The target is a TetR family regulatory protein from Nonomuraea.

Target sequence: MTTTATRQPAAARRADGDPAAAILEAGARLLSADPAANVADIARAAGVDEGVLHGRFPSREALVAAVLDRTVRMTDEALADEAIDAAPAPEAMAGLLRSSWEVLDRHRRLLPSADRFLASDLVRERHERPLRRVEQLLARGRRDGDFRTDLPLPWLVTVFFSIIHSAAQDREAGRLTTDEAERVLVTTTLSLLSHPAPAAVSTH

Starting nanobody, numbered sequentially rather than by an antibody scheme: QLQLVESGGGLVQAGGSMRLSCAASGSIDYYFMGWHRQAPGKQRELVAAILVGWKKYDDSVKGRFTISRDNTKNTVYLQMNSLKVEDTAVYYCARINVLSSGHTYWGQGTQVTVSS

Structure prediction before any mutation:
């Protein structure tokens, strides 16, 4: 067998290999930034012809559903570690942030596309459920006395994902390295979740 | 490869005080650091943990022990006051990660013996 080591262009190699994977990754990236991202832009970003994309994903709903299904699997895998449910909540949170913050950010950012393009409430709920694991960890930490209880849980969930997304934007812009992003995420998130210091008692 | 070296242990009378130090060969900044102890015939148990300003203590030591850190020296401290015979144990420093995707580093331990 004479395999000549000809260097194929990266775009051609992606088109010959598994175009579904490239399309789904490009779809996840573009749809997380803009739920209205069009199919032509996704095909261009994946390095495939739009006809190839349409052949694999016949509709926008099919493409969006497939992107979200892949993302759900990635989130489920990231959160599969039994220690997330068993370890003390602060330690589990710190570990989760270091290992999985990017997957969580991308998944959270894709939910508006589910709301916009997927008709079934059951299908949308299936795609939202893995992120509720974060809310469940926060709730467990509150019940166990580890995390603050003076603020509403839904607000803590909102701020948690806002912190993650801010780090993602700063990393994308080059304002943070990956190591700096992990450092600020762990510090900021656990500071947010800490019980407030007792107020000073006035002697007045 | 991170190394943790504990020091400051020894013999102390009940009611006395002692400070343990844990020197790290690398950065401990923004990592969970903990002190654990293991008494004869017992399992190793967490005594105190610190991350940034967040601190946690085992109920048996609350109000008596204080964990602190100096990131410029890569050092974690355990100030132990009002010591009891029940505090007798080998004390270990750790840089903690509870997930299988990470790694916990342990020191070799320092003996604390509280005599009545």
């Amino acid at each position: 067998m004479t395999t000549t080591a000809t260097r194929q262009p990266a775009a051609a190699r992606r088109a010959d290999g598994d175009p579904a994977a490239a399309i789904l990754e490009a779809g996840a990236r573009l749809l997380s930034a803009d739920p209205a991202a069009n199919v032509a832009d996704i095909a261009r970003a994946a390095g495939v012809d739009e006809g190839v994309l349409h052949g694999r994903f016949p509709s926008r709903e099919a493409l969006v559903a497939a992107v979200l299904d892949r993302t759900v699997r990635m989130t489920d895998e990231a959160l599969a570690d039994e220690a997330i449910d068993a370890a003390p909540a602060p330690e589990a949170m710190a570990g989760l942030l270091r290992s999985s913050w990017e997957v969580l950010d991308r998944h959270r950012r894709l939910l508006p596309s589910a709301d916009r393009f997927l008709a079934s409430d059951l299908v949308r709920e299936r795609h939202e459920r893995p992120l509720r694991r974060v809310e469940q960890l926060l709730a467990r930490g509150r019940r166990d006395g580890d995390f603050r209880t003076d603020l509403p849980l839904p607000w803590l969930v909102t701020v948690f994902f806002s912190i993650i997304h801010s780090a993602a934007q700063d990393r994308e812009a080059g304002r943070l390295t990956t190591d700096e992003a992990e450092r600020v995420l762990v510090t900021t998130t656990l500071s947010l979740l800490s019980h407030p210091a007792p107020a000073a008692v006035s002697t007045h | 490869q991170l190394q943790l070296v504990e020091s400051g242990g020894g013999l102390v009378q009940a009611g006395g005080s002692m400070r343990l130090s844990c020197a790290a060969s690398g950065s401990i900044d923004y990592y969970f650091m903990g002190w654990h102890r293991q008494a004869p015939g017992k399992q190793r148990e967490l005594v105190a943990a610190i991350l940034v300003g967040w601190k946690k203590y085992d109920d048996s030591v609350k109000g008596r022990f204080t964990i602190s850190r100096d990131n410029t020296k890569n050092t974690v401290y355990l100030q132990m006051n009002s010591l009891k015979v029940e505090d007798t144990a080998v004390y270990y420093c750790a840089r903690i990660n509870v997930l299988s995707s990470g790694h916990t580093y342990w020191g070799q331990g320092t003996q604390v013996t509280v005599s009545s």

All structures and binding changes described here are computed predictions, not experimental observations.

## Positions 30 and 99

The first mutant changes the binder's tyrosine 30 to tryptophan and leucine 99 to tyrosine. In CDR1, Tyr30 makes a backbone hydrogen bond to target Arg98 and rests on Arg183 and Thr187. In CDR3, Leu99 touches target Asp81, Ala83, Ile84 and Gly95. Can this mutant out-bind the starting nanobody?

No, it is predicted to fall short, so the start remains the parent sequence. The mutant cannot be placed reliably on the target. Added bulk may be responsible, at either position.

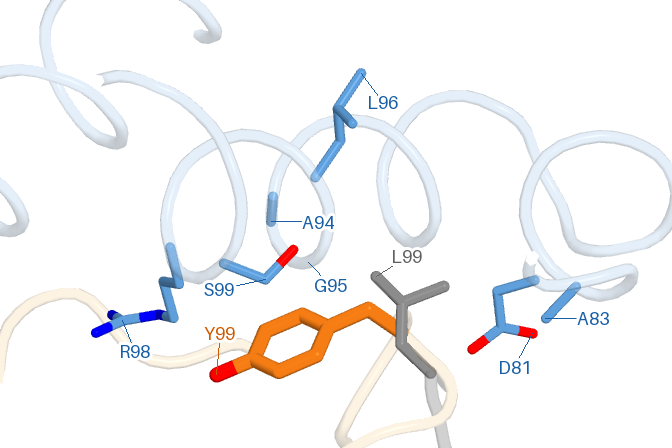
Leucine 99 to tyrosine is overlaid on the parent's pose, with the old side chain gray, the new one orange and target residues, including Asp81, Ala83 and Gly95, blue. Each close-up shows one of several predicted models, with close polar atoms joined by dashes; the text goes by what most predictions agree on, which may be fewer bonds.

## Position 32

Phe32, in CDR1, lies against target Pro90, Glu91 and Ala94. What does changing phenylalanine 32 to tryptophan do to binding?

It weakens predicted binding, and phenylalanine stays. The new contacts are uncertain, but the larger ring may not fit against this helix.

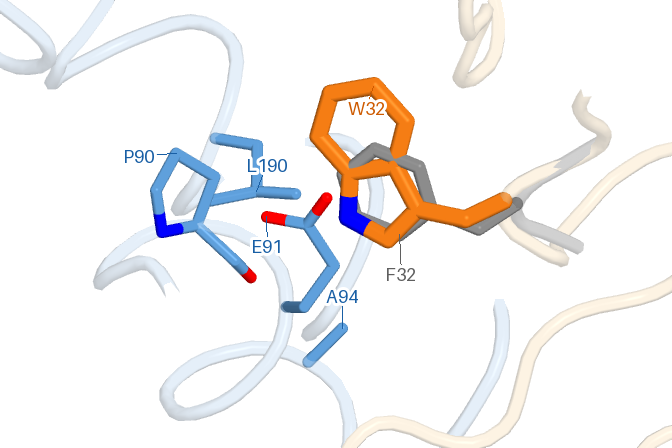
Phenylalanine 32 to tryptophan is shown beside target Pro90, Glu91 and Ala94.

## Positions 31 and 51

Consider tyrosine 31 to leucine with leucine 51 to asparagine. Tyr31 in CDR1 leans on target Arg98, and Leu51 in CDR2 on target Val186 and Leu190. Does the pair raise, lower or preserve binding?

It lowers computed binding and is dropped. No dependable pose emerges, although losing an aromatic ring or putting a polar amide against hydrophobic residues could each be costly.

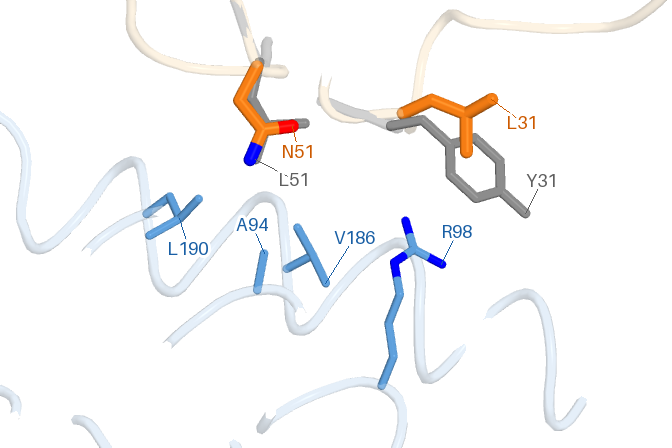
Tyrosine 31 to leucine and leucine 51 to asparagine are overlaid on the parent's pose near target Arg98, Val186 and Leu190.

## Positions 32 and 52

Phe32 touches target Pro90, Glu91 and Ala94, while Val52 in CDR2 meets target Thr187. If phenylalanine 32 to tyrosine and valine 52 to tryptophan are made together, does binding suffer?

Yes, it is expected to, and the parent sequence stands. Both side chains grow, which suggests crowding, but the pose is too uncertain to say where.

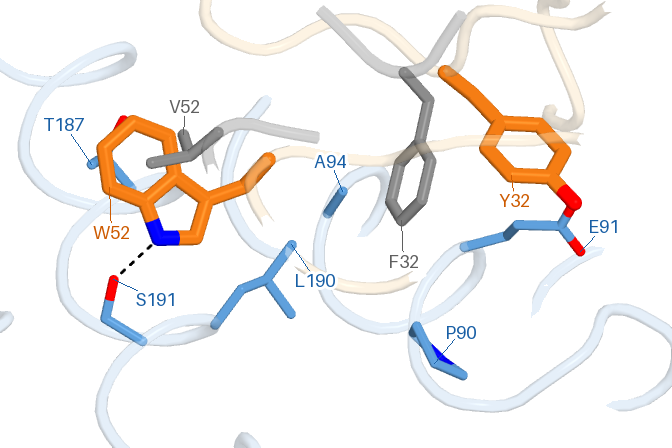
Phenylalanine 32 to tyrosine and valine 52 to tryptophan appear with target Pro90, Glu91 and Thr187.

## Positions 54 and 99

This mutant changes tryptophan 54 to phenylalanine and leucine 99 to alanine. Trp54 in CDR2 touches target Pro90, and Leu99 meets target Asp81, Ala83, Ile84 and Gly95. Can it out-bind the parent sequence?

Yes, by a large predicted margin, and both mutations are carried forward. Phe54 nestles among target Pro90, Phe147, Leu190, Leu193 and Ser194, while Ala99 still touches target Ile84 and Gly95. Binder Val52 gains target Ser191, and binder Leu51 leaves target Val186. The smaller ring seems to suit this mostly hydrophobic pocket, though this mutant cannot divide the credit between its mutations.

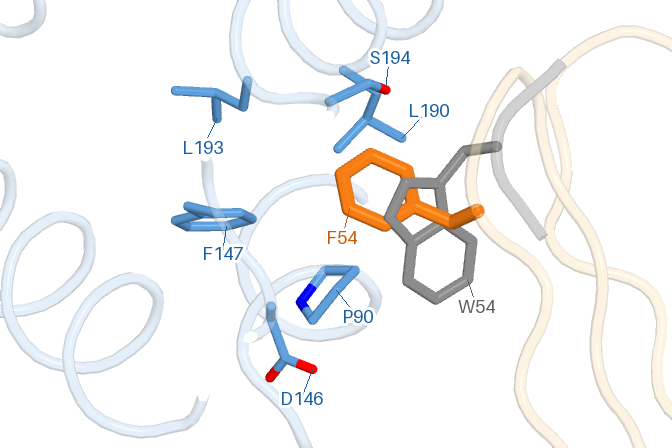
Tryptophan 54 to phenylalanine is shown among target Pro90, Phe147, Leu190 and Leu193.

## Positions 29 and 51

In the new parent sequence, Asp29 in CDR1 forms a salt bridge with target Arg183, and Leu51 touches target Leu190. What do aspartate 29 to asparagine and leucine 51 to tryptophan do to binding?

They greatly weaken modelled binding, and neither is kept. Without a trustworthy pose, the lost charge and the added bulk both remain possible causes.

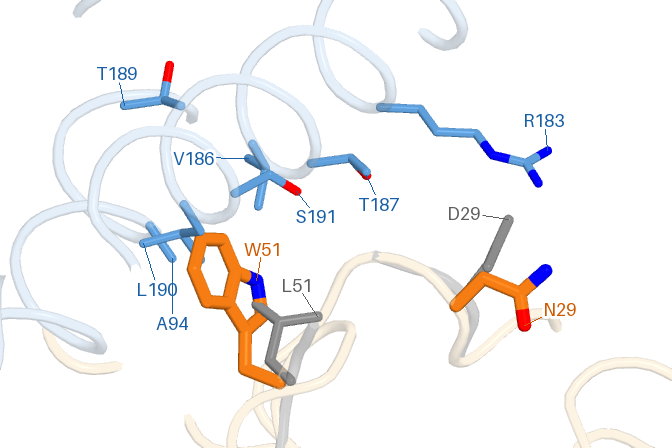
Aspartate 29 to asparagine and leucine 51 to tryptophan are overlaid on the parent's pose near target Arg183, Val186 and Leu190.

## Position 56

Consider lysine 56 to arginine, in CDR2, where the lysine now only grazes target Pro88. Does it raise, lower or preserve binding?

It raises predicted binding and joins the parent sequence. Arg56 rests on target Pro88 and forms salt bridges with Glu91 and Asp146, while binder Val52 gains a backbone hydrogen bond to target Ser194. Arginine's broad charged tip probably spans the two acids better than lysine's single amine.

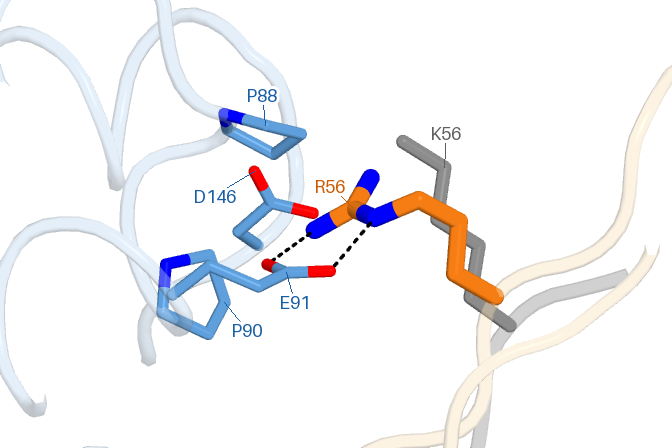
Lysine 56 to arginine is shown with target Pro88, Glu91 and Asp146.

## Positions 52 and 56

Val52 touches target Thr187, Leu190 and Ser191 and bonds to Ser194, while Arg56 holds its salt bridges. If valine 52 to tyrosine and arginine 56 to tryptophan are made, does binding suffer?

Yes, computed binding suffers badly, and both are discarded. The mutant's placement is unresolved. Tryptophan cannot form salt bridges, and tyrosine may crowd the target helix, so either could contribute.

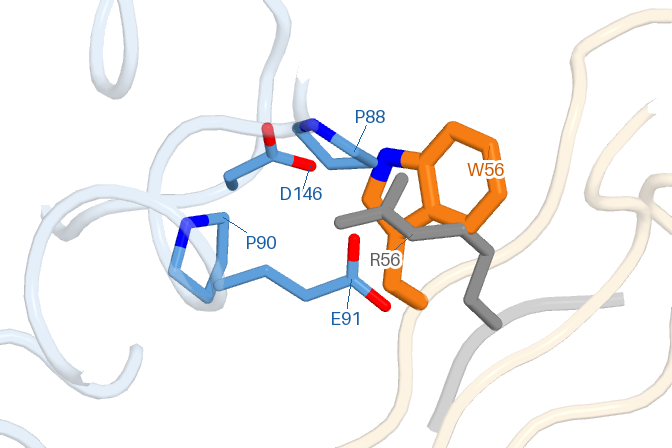
Arginine 56 to tryptophan appears beside target Pro88, Glu91 and Asp146.

## Position 54

Phe54 sits among target Pro90, Phe147, Leu190, Leu193 and Ser194. Can the phenylalanine 54 to isoleucine mutant out-bind the parent sequence?

No, it falls short in the prediction, so Phe54 stays. Ile54 keeps the other contacts but misses target Leu193. Binder Val52 loses its bond to target Ser194, although Arg56 picks up target Pro90. The ring likely fills the pocket more fully than a short, branched chain.

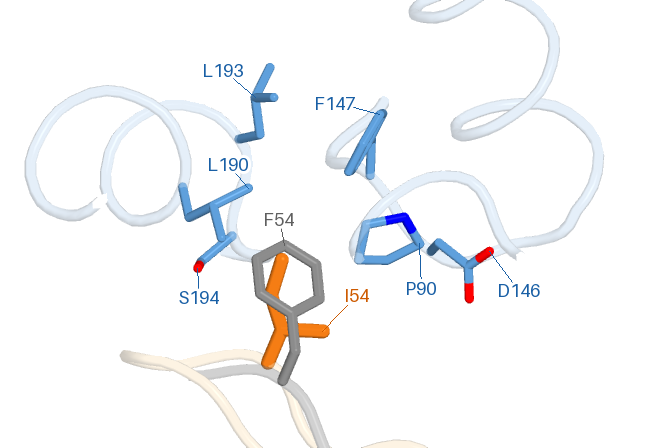
Phenylalanine 54 to isoleucine is shown among target Pro90, Phe147, Leu190 and Leu193.

## Position 30

Tyr30 now lies against target Arg98, Glu182 and Arg183, with a backbone hydrogen bond to Arg98. What does tyrosine 30 to serine do to binding?

It strengthens predicted binding and is carried forward. Ser30 keeps the backbone bond and the Arg183 contact, and both it and binder Tyr31 gain hydrogen bonds to target Arg98. A small polar residue may let the loop settle around that arginine, apparently outweighing the loss of binder Asp29's salt bridge and Val52's backbone bond.

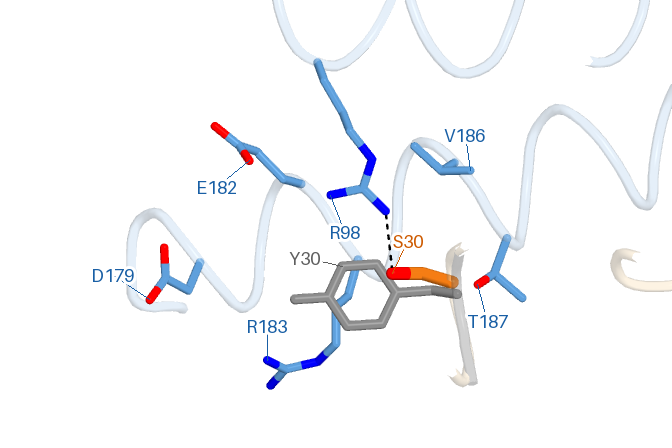
Tyrosine 30 to serine is shown near target Arg98, Glu182 and Arg183.

## Position 96

Consider isoleucine 96 to leucine, at a CDR3 position with no lasting target contact. Does it raise, lower or preserve binding?

It roughly preserves modelled binding, and the parent sequence is unchanged. Leucine makes no steady contact either, which probably explains the tie.

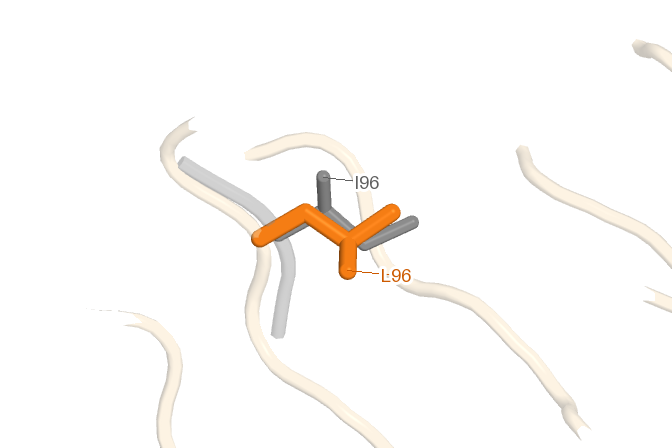
Isoleucine 96 to leucine is shown with no target residue near enough to draw.

## Position 99

Ala99 touches target Ile84 and Gly95. If alanine 99 to leucine restores the starting residue, does binding suffer?

Yes, it is predicted to, so alanine stays. Leucine regains target Asp81 and Ala83, and binder Asp29 and Leu51 add contacts too. However, binder Phe32 loses target Pro90 and Ala94, and Val52 loses target Ser191. The larger side chain may shift the binder away from more useful packing, which suggests that alanine contributes to the earlier gain.

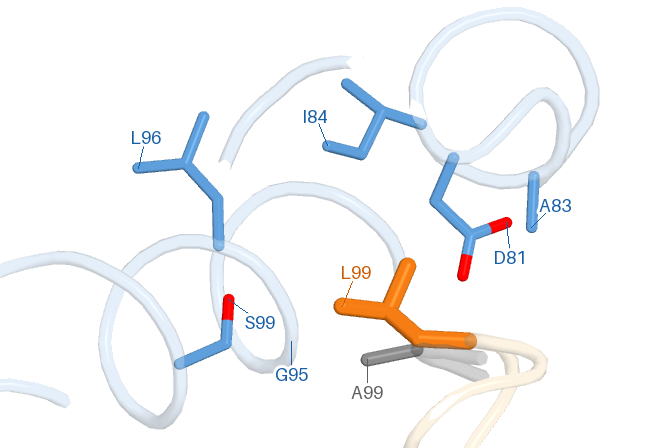
Alanine 99 to leucine appears with target Asp81, Ala83, Ile84 and Gly95.

## Position 30 again

Ser30 hydrogen-bonds to target Arg98 and touches Arg183. Can the serine 30 to arginine mutant out-bind the parent sequence?

No, its computed binding is weaker, and serine stays. Arg30 keeps the backbone bond and forms salt bridges with target Asp179 and Glu182, while binder Asp29 regains its own. Yet the side-chain hydrogen bonds from positions 30 and 31 to target Arg98 disappear. They seem to matter more than the added charge pairs.

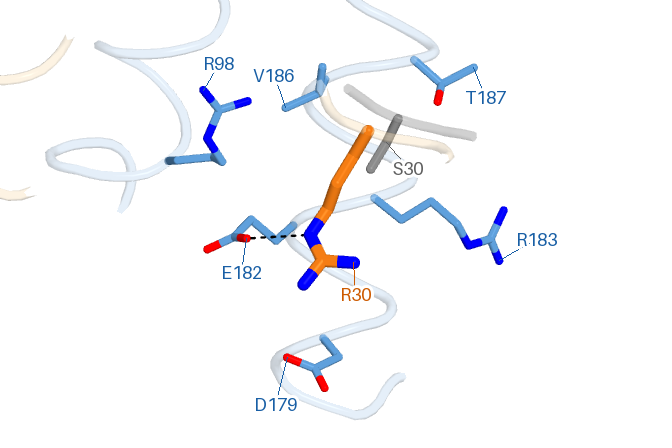
Serine 30 to arginine is shown with target Arg98, Asp179, Glu182 and Arg183.

## Position 99 again

Ala99 still rests on target Ile84 and Gly95. What does alanine 99 to serine do to binding?

Nothing notable: predicted binding holds steady, and alanine is retained. Serine touches the same residues, suggesting that size matters more than polarity here.

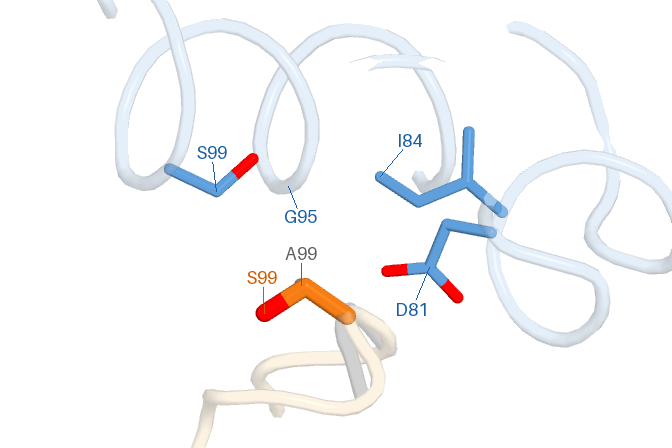
Alanine 99 to serine appears beside target Asp81, Ile84 and Gly95.

## Position 31

Consider tyrosine 31 to valine. The tyrosine lies against target Arg98 and hydrogen-bonds to it. Does the mutation raise, lower or preserve binding?

It lowers expected binding and is not kept. Val31 hardly reaches target Arg98, and binder Arg95 now sits near that like charge. Binder Phe32 and Val52 also lose some packing. Tyrosine's ring and hydroxyl probably help hold the loop in place.

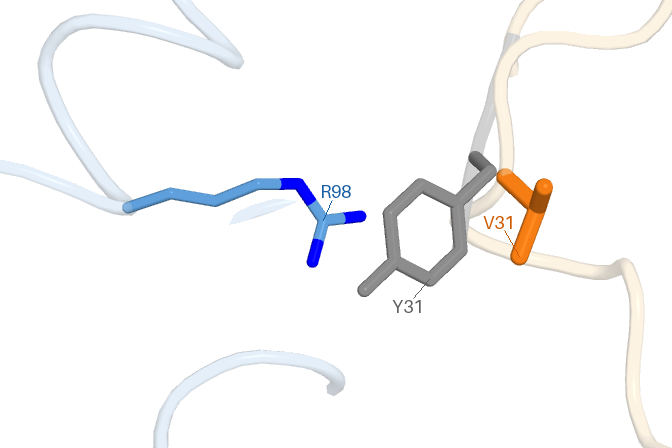
Tyrosine 31 to valine is shown beside target Arg98.

## What this target wants

The best design carries tyrosine 30 to serine, tryptophan 54 to phenylalanine, lysine 56 to arginine and leucine 99 to alanine. It is predicted to bind far better than the start, with a confidently modelled interface.

Final sequence: QLQLVESGGGLVQAGGSMRLSCAASGSIDSYFMGWHRQAPGKQRELVAAILVGFKRYDDSVKGRFTISRDNTKNTVYLQMNSLKVEDTAVYYCARINVASSGHTYWGQGTQVTVSS

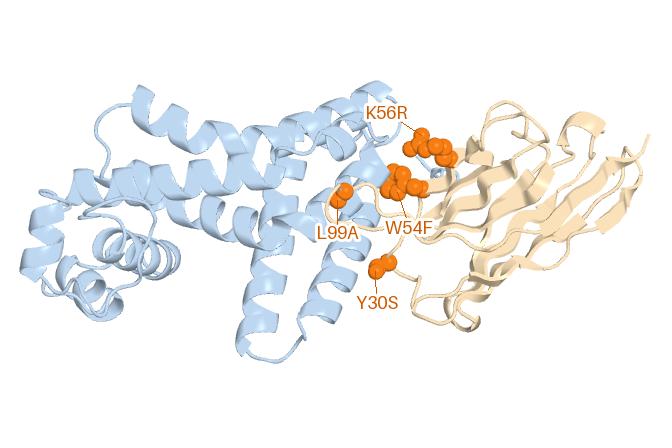
The whole final complex shows the target in pale blue, the binder in pale orange and the mutated side chains as orange spheres.

In CDR1, the predictions favor a small polar serine at 30 and tyrosine at 31, both hydrogen-bonded to target Arg98, with Phe32 against target Pro90, Glu91 and Ala94. In CDR2, they favor phenylalanine at 54 for the hydrophobic pocket and arginine at 56 for target Glu91 and Asp146, alongside a compact Val52. In CDR3, they favor alanine or serine at 99. Its untested neighbors Val98 and Ser100 also carry the interface, the first against target Ala87 and Glu91 and the second bonded to target Asp81.

The predictions argue against added bulk. Every mutant that introduces tryptophan fares worse, although most also carry a second mutation. They also disfavor replacing the rings at 31 and 54 with short, branched chains, or trading the hydrogen bonds to target Arg98 for extra salt bridges.